Engineer: A phenylalanine followed by two glycines marks a loop at this site on our target, a YbhB/YbcL family Raf kinase inhibitor-like protein from Halobacteriales.

The target sequence is MISRRSFVVATCGVLVAGCSSGSSGTTDTDTDEGPAGTTASTGDGTATTETGRTDPLTVSTSAFDDGESIPERYTGAGEDVSPPLTVESVPADAETLAVVVDDPDANDYLHWLIWNIPADRTEIPEGIPRTATVDSLDGARQGTNDFGGLGYRGPLPPTDDGPHTYRFTTVAVDTTLDVESGAGRDALESALDGRIVNRHRFTGEFEQ

The starting 76-residue minibinder is MPFTLEETKKILEEWTKKYQVAVTFRKGDEEKTAIFMPYGVDELLYKLVAEGWEAVAFFKRLKNGEWVPIEVERLQ

Co-folded model of the target and the binder:
């Protein structure tokens, strides 16, 4: 779950970046497209990572506008429930969706990991329970967040850090993933390899 | 020289108020690192301790992203 830090702290920094896929090959350097992904689909500029697919993936929340403040209800300072998600478009090849919420201002701290959401869902309601499987989403599975629990845990940055930016990344997947509930980010990223149809990202900010 | 659960919890409760805190855990010859944030300290900590992990070092993250040791006094 958390060994990513040992690379940084242990000054094995040689390759951090790397996940570099280790060898040569420019596209290999782009292997960081995983859940931590910098895929630019959120930029509306139709990121280059999507050019190989004609069907867009577009996801939003009614809780806040992209780039704006996350209401307290969805944070550790409030009720700490997951925000609602609206799936406005999804690629025809997508079978399921996955959602990753993380905080790049805190070493990509993982706040939410959920997968095998049926791709035909137009709404993902707020307040997804912190359970291994989610019955209302046809048995979608949730992973272990970096707080040590299952499901969603909202923003709660340290008081002296200033605002943090949280990334809500949705991934359209061409299959149901055989990843057990409670898995961490690395297990999901490994299972996603070669299965991603498209992705979309929006962000929100929160400050204590 | 591992820290006890009680010592680890006190350190985390104190330091996570202002900093992200990384903890090096040891179990036999294995080591791993976990990051702690405000709230939720107990859930992650109790899980790790139940699996046999013991804390051996603590680091705080500075605003520039650097991790530096937390100087901890052991009360014996």
């Amino acid at each position: 779950m958390i060994s990513r830090r040992s690379f940084v702290v242990a000054t094995c920094g040689v390759l951090v970046a790397g996940c570099s896929s280790g060898s040569s090959g420019t596209t290999d350097t782009d292997t960081d497209e995983g859940p931590a992904g910098t895929t630019a689909s959120t930029g509306d500029g139709t990121a280059t990572t999507e050019t190989g697919r004609t069907d867009p993936l577009t996801v939003s929340t009614s809780a806040f506008d992209d780039g704006e403040s996350i209401p307290e209800r969805y944070t550790g300072a409030g009720e700490d429930v997951s925000p609602p998600l609206t799936v406005e478009s999804v690629p025809a090849d997508a079978e399921t969706l996955a959602v990753v919420v993380d905080d790049p201002d805190a070493n990509d701290y993982l706040h939410w990991l959920i997968w095998n959401i049926p791709a035909d869902r137009t709404e993902i309601p707020e307040g997804i329970p912190r359970t291994a499987t989610v019955d209302s989403l046809d048995g979608a599975r949730q992973g272990t967040n970096d707080f040590g629990g299952l499901g969603y845990r909202g923003p709660l940055p340290p008081t002296d850090d200033g605002p943090h930016t949280y990334r809500f990344t949705t991934v359209a997947v061409d299959t149901t993933l055989d990843v057990e509930s409670g898995a961490g980010r690395d297990a999901l990223e490994s299972a996603l390899d070669g299965r991603i149809v498209n992705r979309h990202r929006f962000t929100g900010e929160f400050e204590q | 020289m591992p820290f006890t659960l009680e010592e680890t919890k006190k350190i985390l409760e104190e330091w996570t108020k202002k900093y992200q805190v990384a903890v090096t855990f040891r179990k036999g010859d294995e080591e791993k690192t976990a990051i702690f944030m405000p709230y939720g300290v107990d859930e992650l900590l109790y899980k790790l301790v139940a699996e046999g992990w013991e804390a051996v070092a603590f680091f705080k993250r500075l605003k520039n992203g650097e991790w530096v040791p937390i100087e901890v006094e052991r009360l014996q």

How do they meet?

Analyst: Every structure and every verdict on binding here is computed, not measured. That phenylalanine, target F147, lies against binder M37 and L44. Binder I35 rests on target Y109, and binder E43 forms a salt bridge with target R153.

Engineer: The first round tries T33Q, in the binder's second strand. What happens?

Analyst: It is predicted to strengthen binding and is kept. Threonine has no stable partner, while glutamine reaches target V9, probably thanks to its extra length. The pose shifts, and binder M37 leaves target P158.

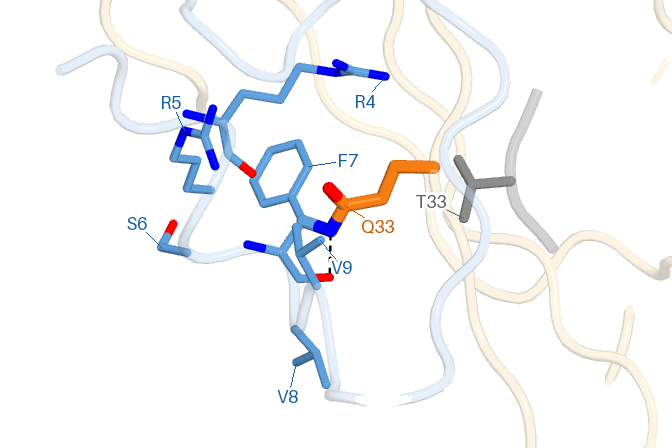
T33Q beside target F7, V8 and V9, with the old side chain gray, the new one orange and target residues blue. These views use one predicted model apiece and draw its polar contacts as dashes; the discussion ignores those that don't recur across predictions.

Engineer: What about the loop swaps Q20E and Y39F?

Analyst: They rank far worse and are dropped. No reliable pose emerges. Beforehand, binder Q20 hydrogen-bonds to target D161 and the D105 backbone, and binder Y39 to target D80. Glutamate may repel the nearby aspartates, and phenylalanine lacks tyrosine's hydroxyl, so either could be responsible.

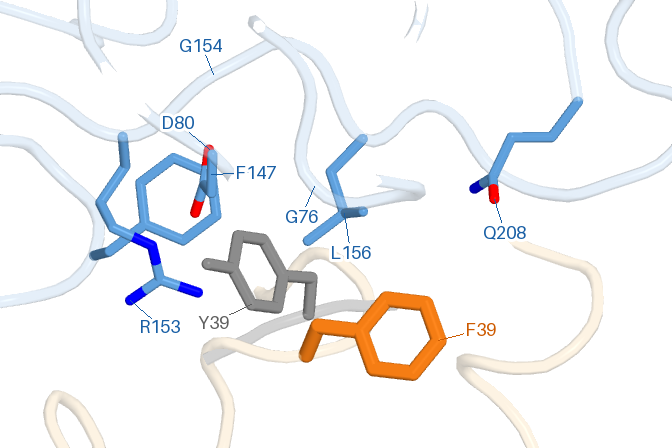
Y39F with target D80, F147, R153 and L156.

Engineer: And E31A, in the second strand?

Analyst: Predicted binding is about unchanged, so E31 stays. The glutamate has no lasting contact and alanine only grazes target S20, which suggests this position contributes little.

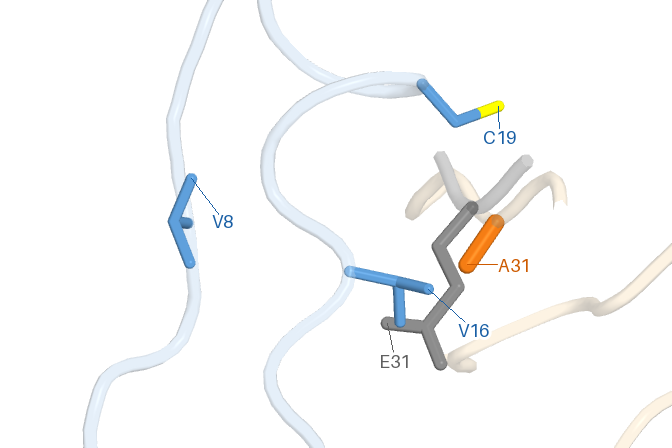
E31A with target V8, V16 and C19.

Engineer: How do Q20I, Q33T and Y39W fare together?

Analyst: The calculation disfavors them, and none is kept. Isoleucine still touches target A106 and P158 but loses glutamine's hydrogen bonds. Threonine trades target V9 for F7 and V16. Tryptophan lies against target G76, F147 and L156 without the bond to D80. Lost polar contacts may explain the result, though the set also undoes the first round's gain.

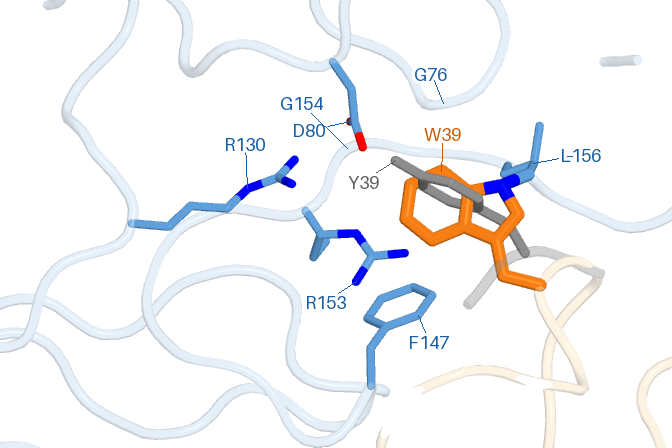
Y39W with target G76, D80, F147 and L156.

Engineer: Next is I35H in the second strand, with E43A and L44V in the second helix.

Analyst: These are predicted to weaken binding sharply and are discarded. With no dependable pose, only the old contacts offer clues. Binder I35 sits on target N107 and Y109, binder E43 pairs with target R153, and binder L44 meets target F147. A more polar ring, a missing charge or a shorter side chain could each hurt.

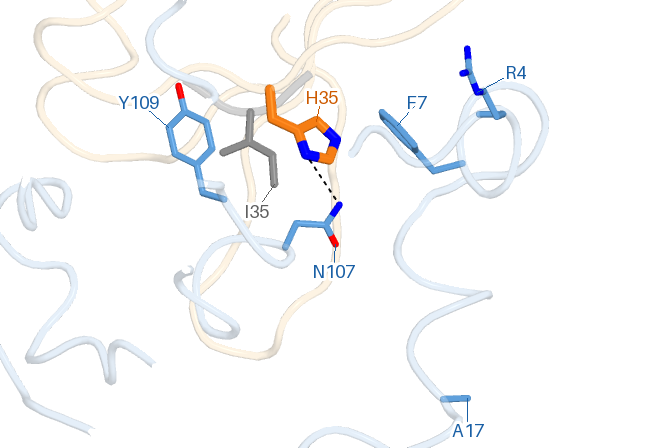
I35H with target F7, N107 and Y109.

Engineer: What do E66D and W67Y do in the fourth strand?

Analyst: They rank worse than the best design so far, which stands. Aspartate loses a faint contact with target S3. Tryptophan rests on target F7, whereas tyrosine merely brushes target N107, so the larger ring may matter. The shifted pose also breaks the salt bridge from binder K18 to target D160.

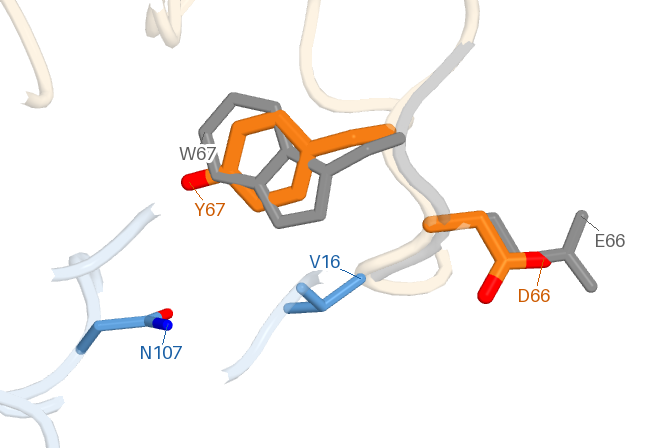
W67Y and E66D near target V16 and N107, with the old binder laid onto the new pose.

Engineer: Suppose we combine K17A in the first helix, Q33H, and R61H in the third strand.

Analyst: The ranking hardly moves, and they are not adopted. Alanine keeps a hydrogen bond to target T159 through its backbone, which needs no lysine. Binder H33 touches target A17 instead of V9, while binder H61 loses arginine's bonds to target D105 and N107. New contacts elsewhere, including binder M37 on target P158, may offset that loss.

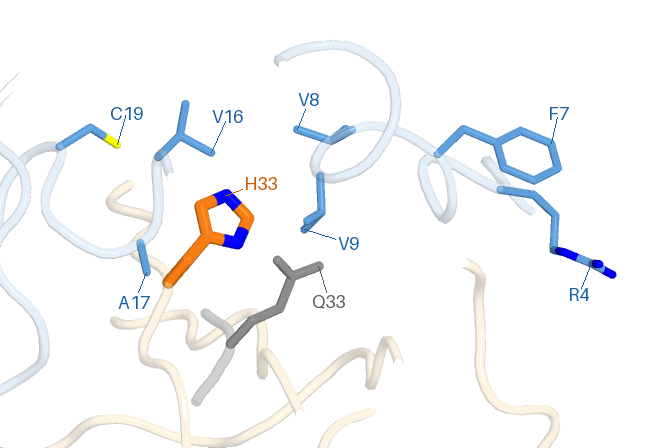
Q33H with target F7, V9 and A17.

Engineer: And K32E with I35F, both in the second strand?

Analyst: The pair is favored by the calculation and carries forward. Binder residue 32 moves from target V16 to I2. Phenylalanine retains the backbone hydrogen bond to target Y109, leaves N107, and adds S3 and F7. Binder L48 and W53 also reach target I2 as the pose shifts. More nonpolar contact with the target's N-terminal stretch plausibly helps, but neither swap is isolated.

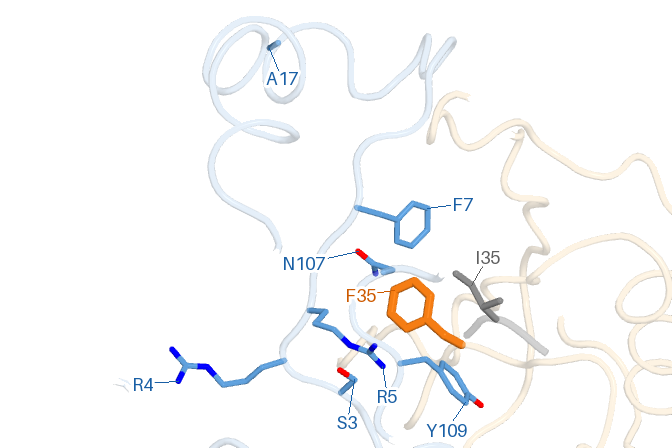
I35F with target S3, F7 and Y109.

Engineer: From there, what about Q20I and Q33V?

Analyst: They are predicted to diminish binding, so both glutamines stay. Isoleucine gains target P158 but gives up a hydrogen bond to the A106 backbone. Valine touches target F7 as glutamine does. The cost may lie elsewhere, since binder M37 and Y39 both come off target F147.

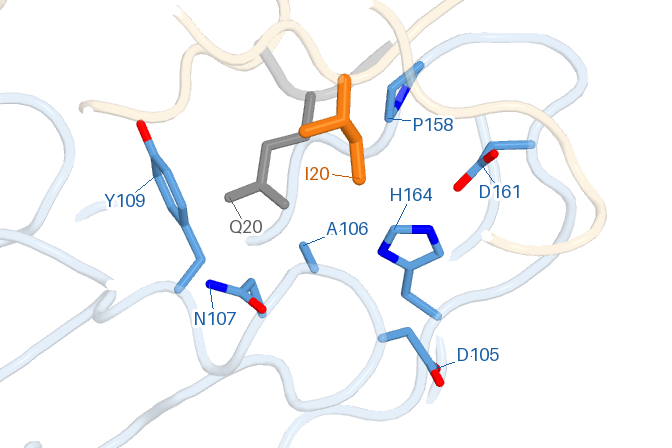
Q20I with target A106, P158 and D161.

Engineer: What does the loop swap P38G do alone?

Analyst: It ranks far worse and is set aside. Proline lies along target L156, P157 and P158, while glycine only skims L156. Binder M37 and Y39 again lose target F147. Removing the ring takes away nonpolar surface and probably loosens the loop in this design.

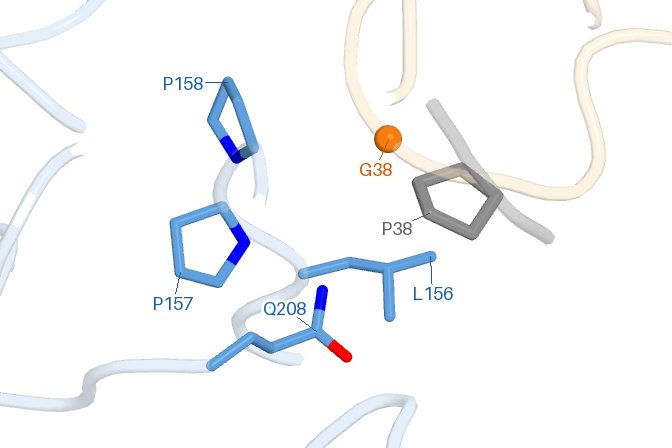
P38G with target L156, P157 and P158.

Engineer: How about E32K and Q33V, plus D42S in the loop before the second helix?

Analyst: That set is disfavored by the calculation and left behind. Lysine loses the contact with target I2, as does binder L48, and valine stays on target F7. Neither aspartate nor serine at binder position 42 holds a contact. Binder Y39 also loses target G76 and G154, which may add to the cost.

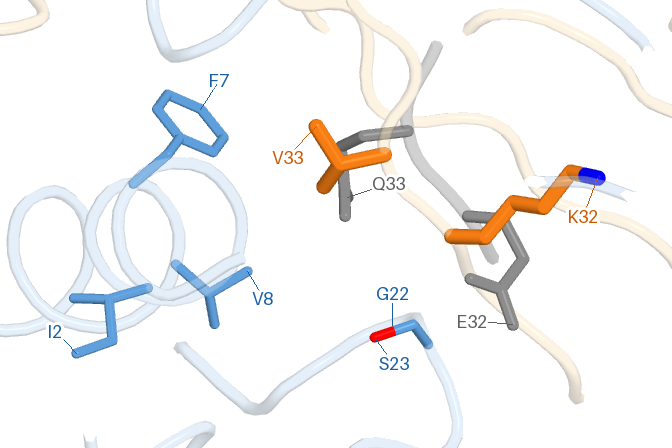
Q33V and E32K with target I2, F7 and V8.

Engineer: Now take Q20I, P38G and D42S together.

Analyst: They are predicted to boost binding, and all three are kept, although each has appeared in a losing round. Isoleucine meets target A106 and P158, and glycine again only skims L156. This time serine lies against target F147 and hydrogen-bonds to its backbone, as binder E43 now does too. Binder R61 gains a salt bridge with target D161. Perhaps glycine's flexibility lets serine settle against the target, an inference that fits each faring poorly without the other.

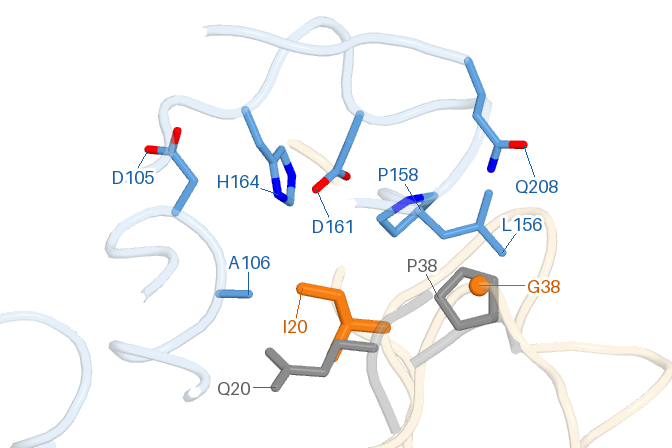
Q20I and P38G with target A106, L156 and P158.

Engineer: What follows from E32K and F35M, with F59E in the third strand?

Analyst: This ranks better and becomes the best design so far. Binder residue 32 moves from target F7 to V8. Flexible methionine leaves target V8 but spreads over F7, A106, N107 and Y109. Binder E59 exchanges phenylalanine's contact with target V9 for a salt bridge with target R5. Both fit and charge pairing could contribute.

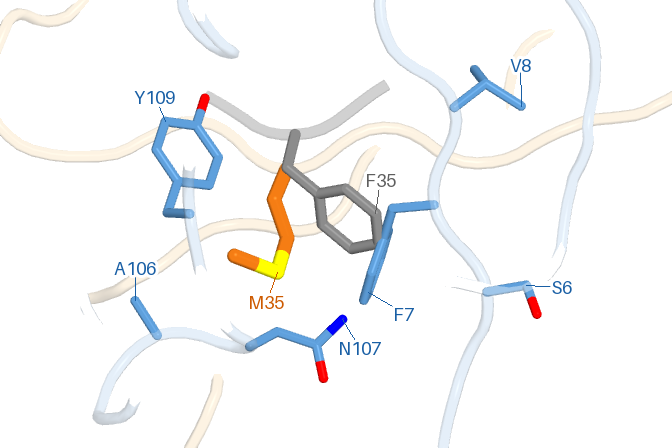
F35M with target F7, A106, N107 and Y109.

Engineer: And L48M, in the second helix?

Analyst: The calculation is essentially indifferent, so leucine remains. Leucine just reaches target L15, while methionine rests on both V8 and L15. Binder L44 meanwhile loses target V9 and A10, possibly cancelling the gain.

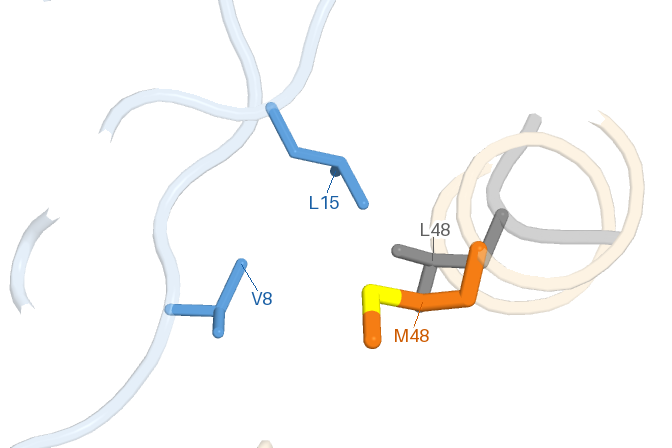
L48M with target V8 and L15.

Engineer: What about I20L with L44V?

Analyst: They are predicted to weaken binding and are not kept. Binder L20 touches target A106 and P158, just as isoleucine does. Binder V44 touches target A10 and F147 but loses V9 and the backbone hydrogen bond with F147. Valine is shorter and less suited to a helix, making it the likelier cause, though the swaps are not separated.

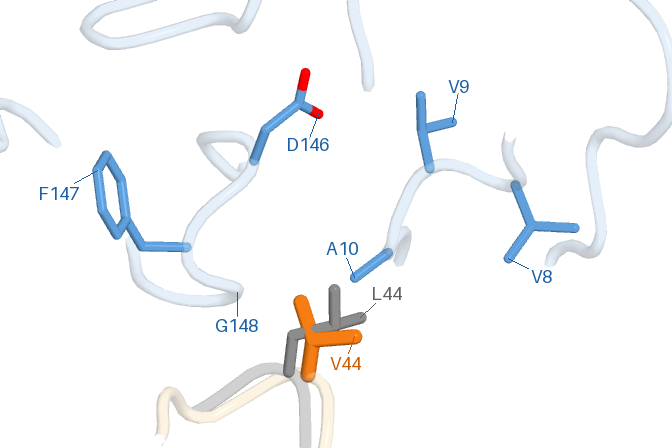
L44V with target V9, A10 and F147.

Engineer: Which design comes out best overall?

Analyst: The one from round thirteen, which ranks far better than the start and has a confidently predicted interface. It carries Q20I, T33Q, I35M, P38G, D42S and F59E, with position 32 back to lysine.

Its sequence is MPFTLEETKKILEEWTKKYIVAVTFRKGDEEKQAMFMGYGVSELLYKLVAEGWEAVAFEKRLKNGEWVPIEVERLQ

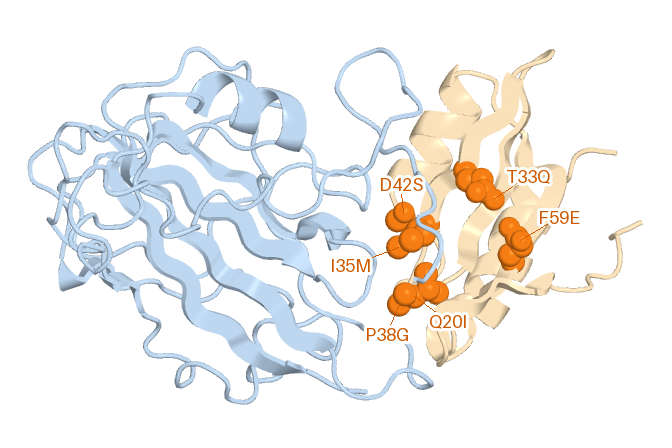
The whole final complex, with the target pale blue, the binder pale orange and side chains that differ from the start as orange spheres.

Engineer: So what does this target want from a binder?

Analyst: The predictions favor a close fit to the backbone of target F147, supplied by a small polar serine at binder position 42, a glutamate at 43 that also pairs with target R153, and a leucine at 44. They favor tyrosine at binder position 39, where it hydrogen-bonds to target D80. Nonpolar side chains at binder positions 20, 35 and 37 cover target A106, Y109 and P158. Binder Q33 and W67 meet target F7, while binder E59 and R61 offer opposite charges to target R5 and D161.

Changes to avoid include an acid at binder position 20, histidine at 35, replacing Y39, and shrinking E43, L44 or W67, though each of these warnings comes from combined swaps. Glycine at binder position 38 is strongly disfavored alone, and the calculation favors it only alongside I20 and S42.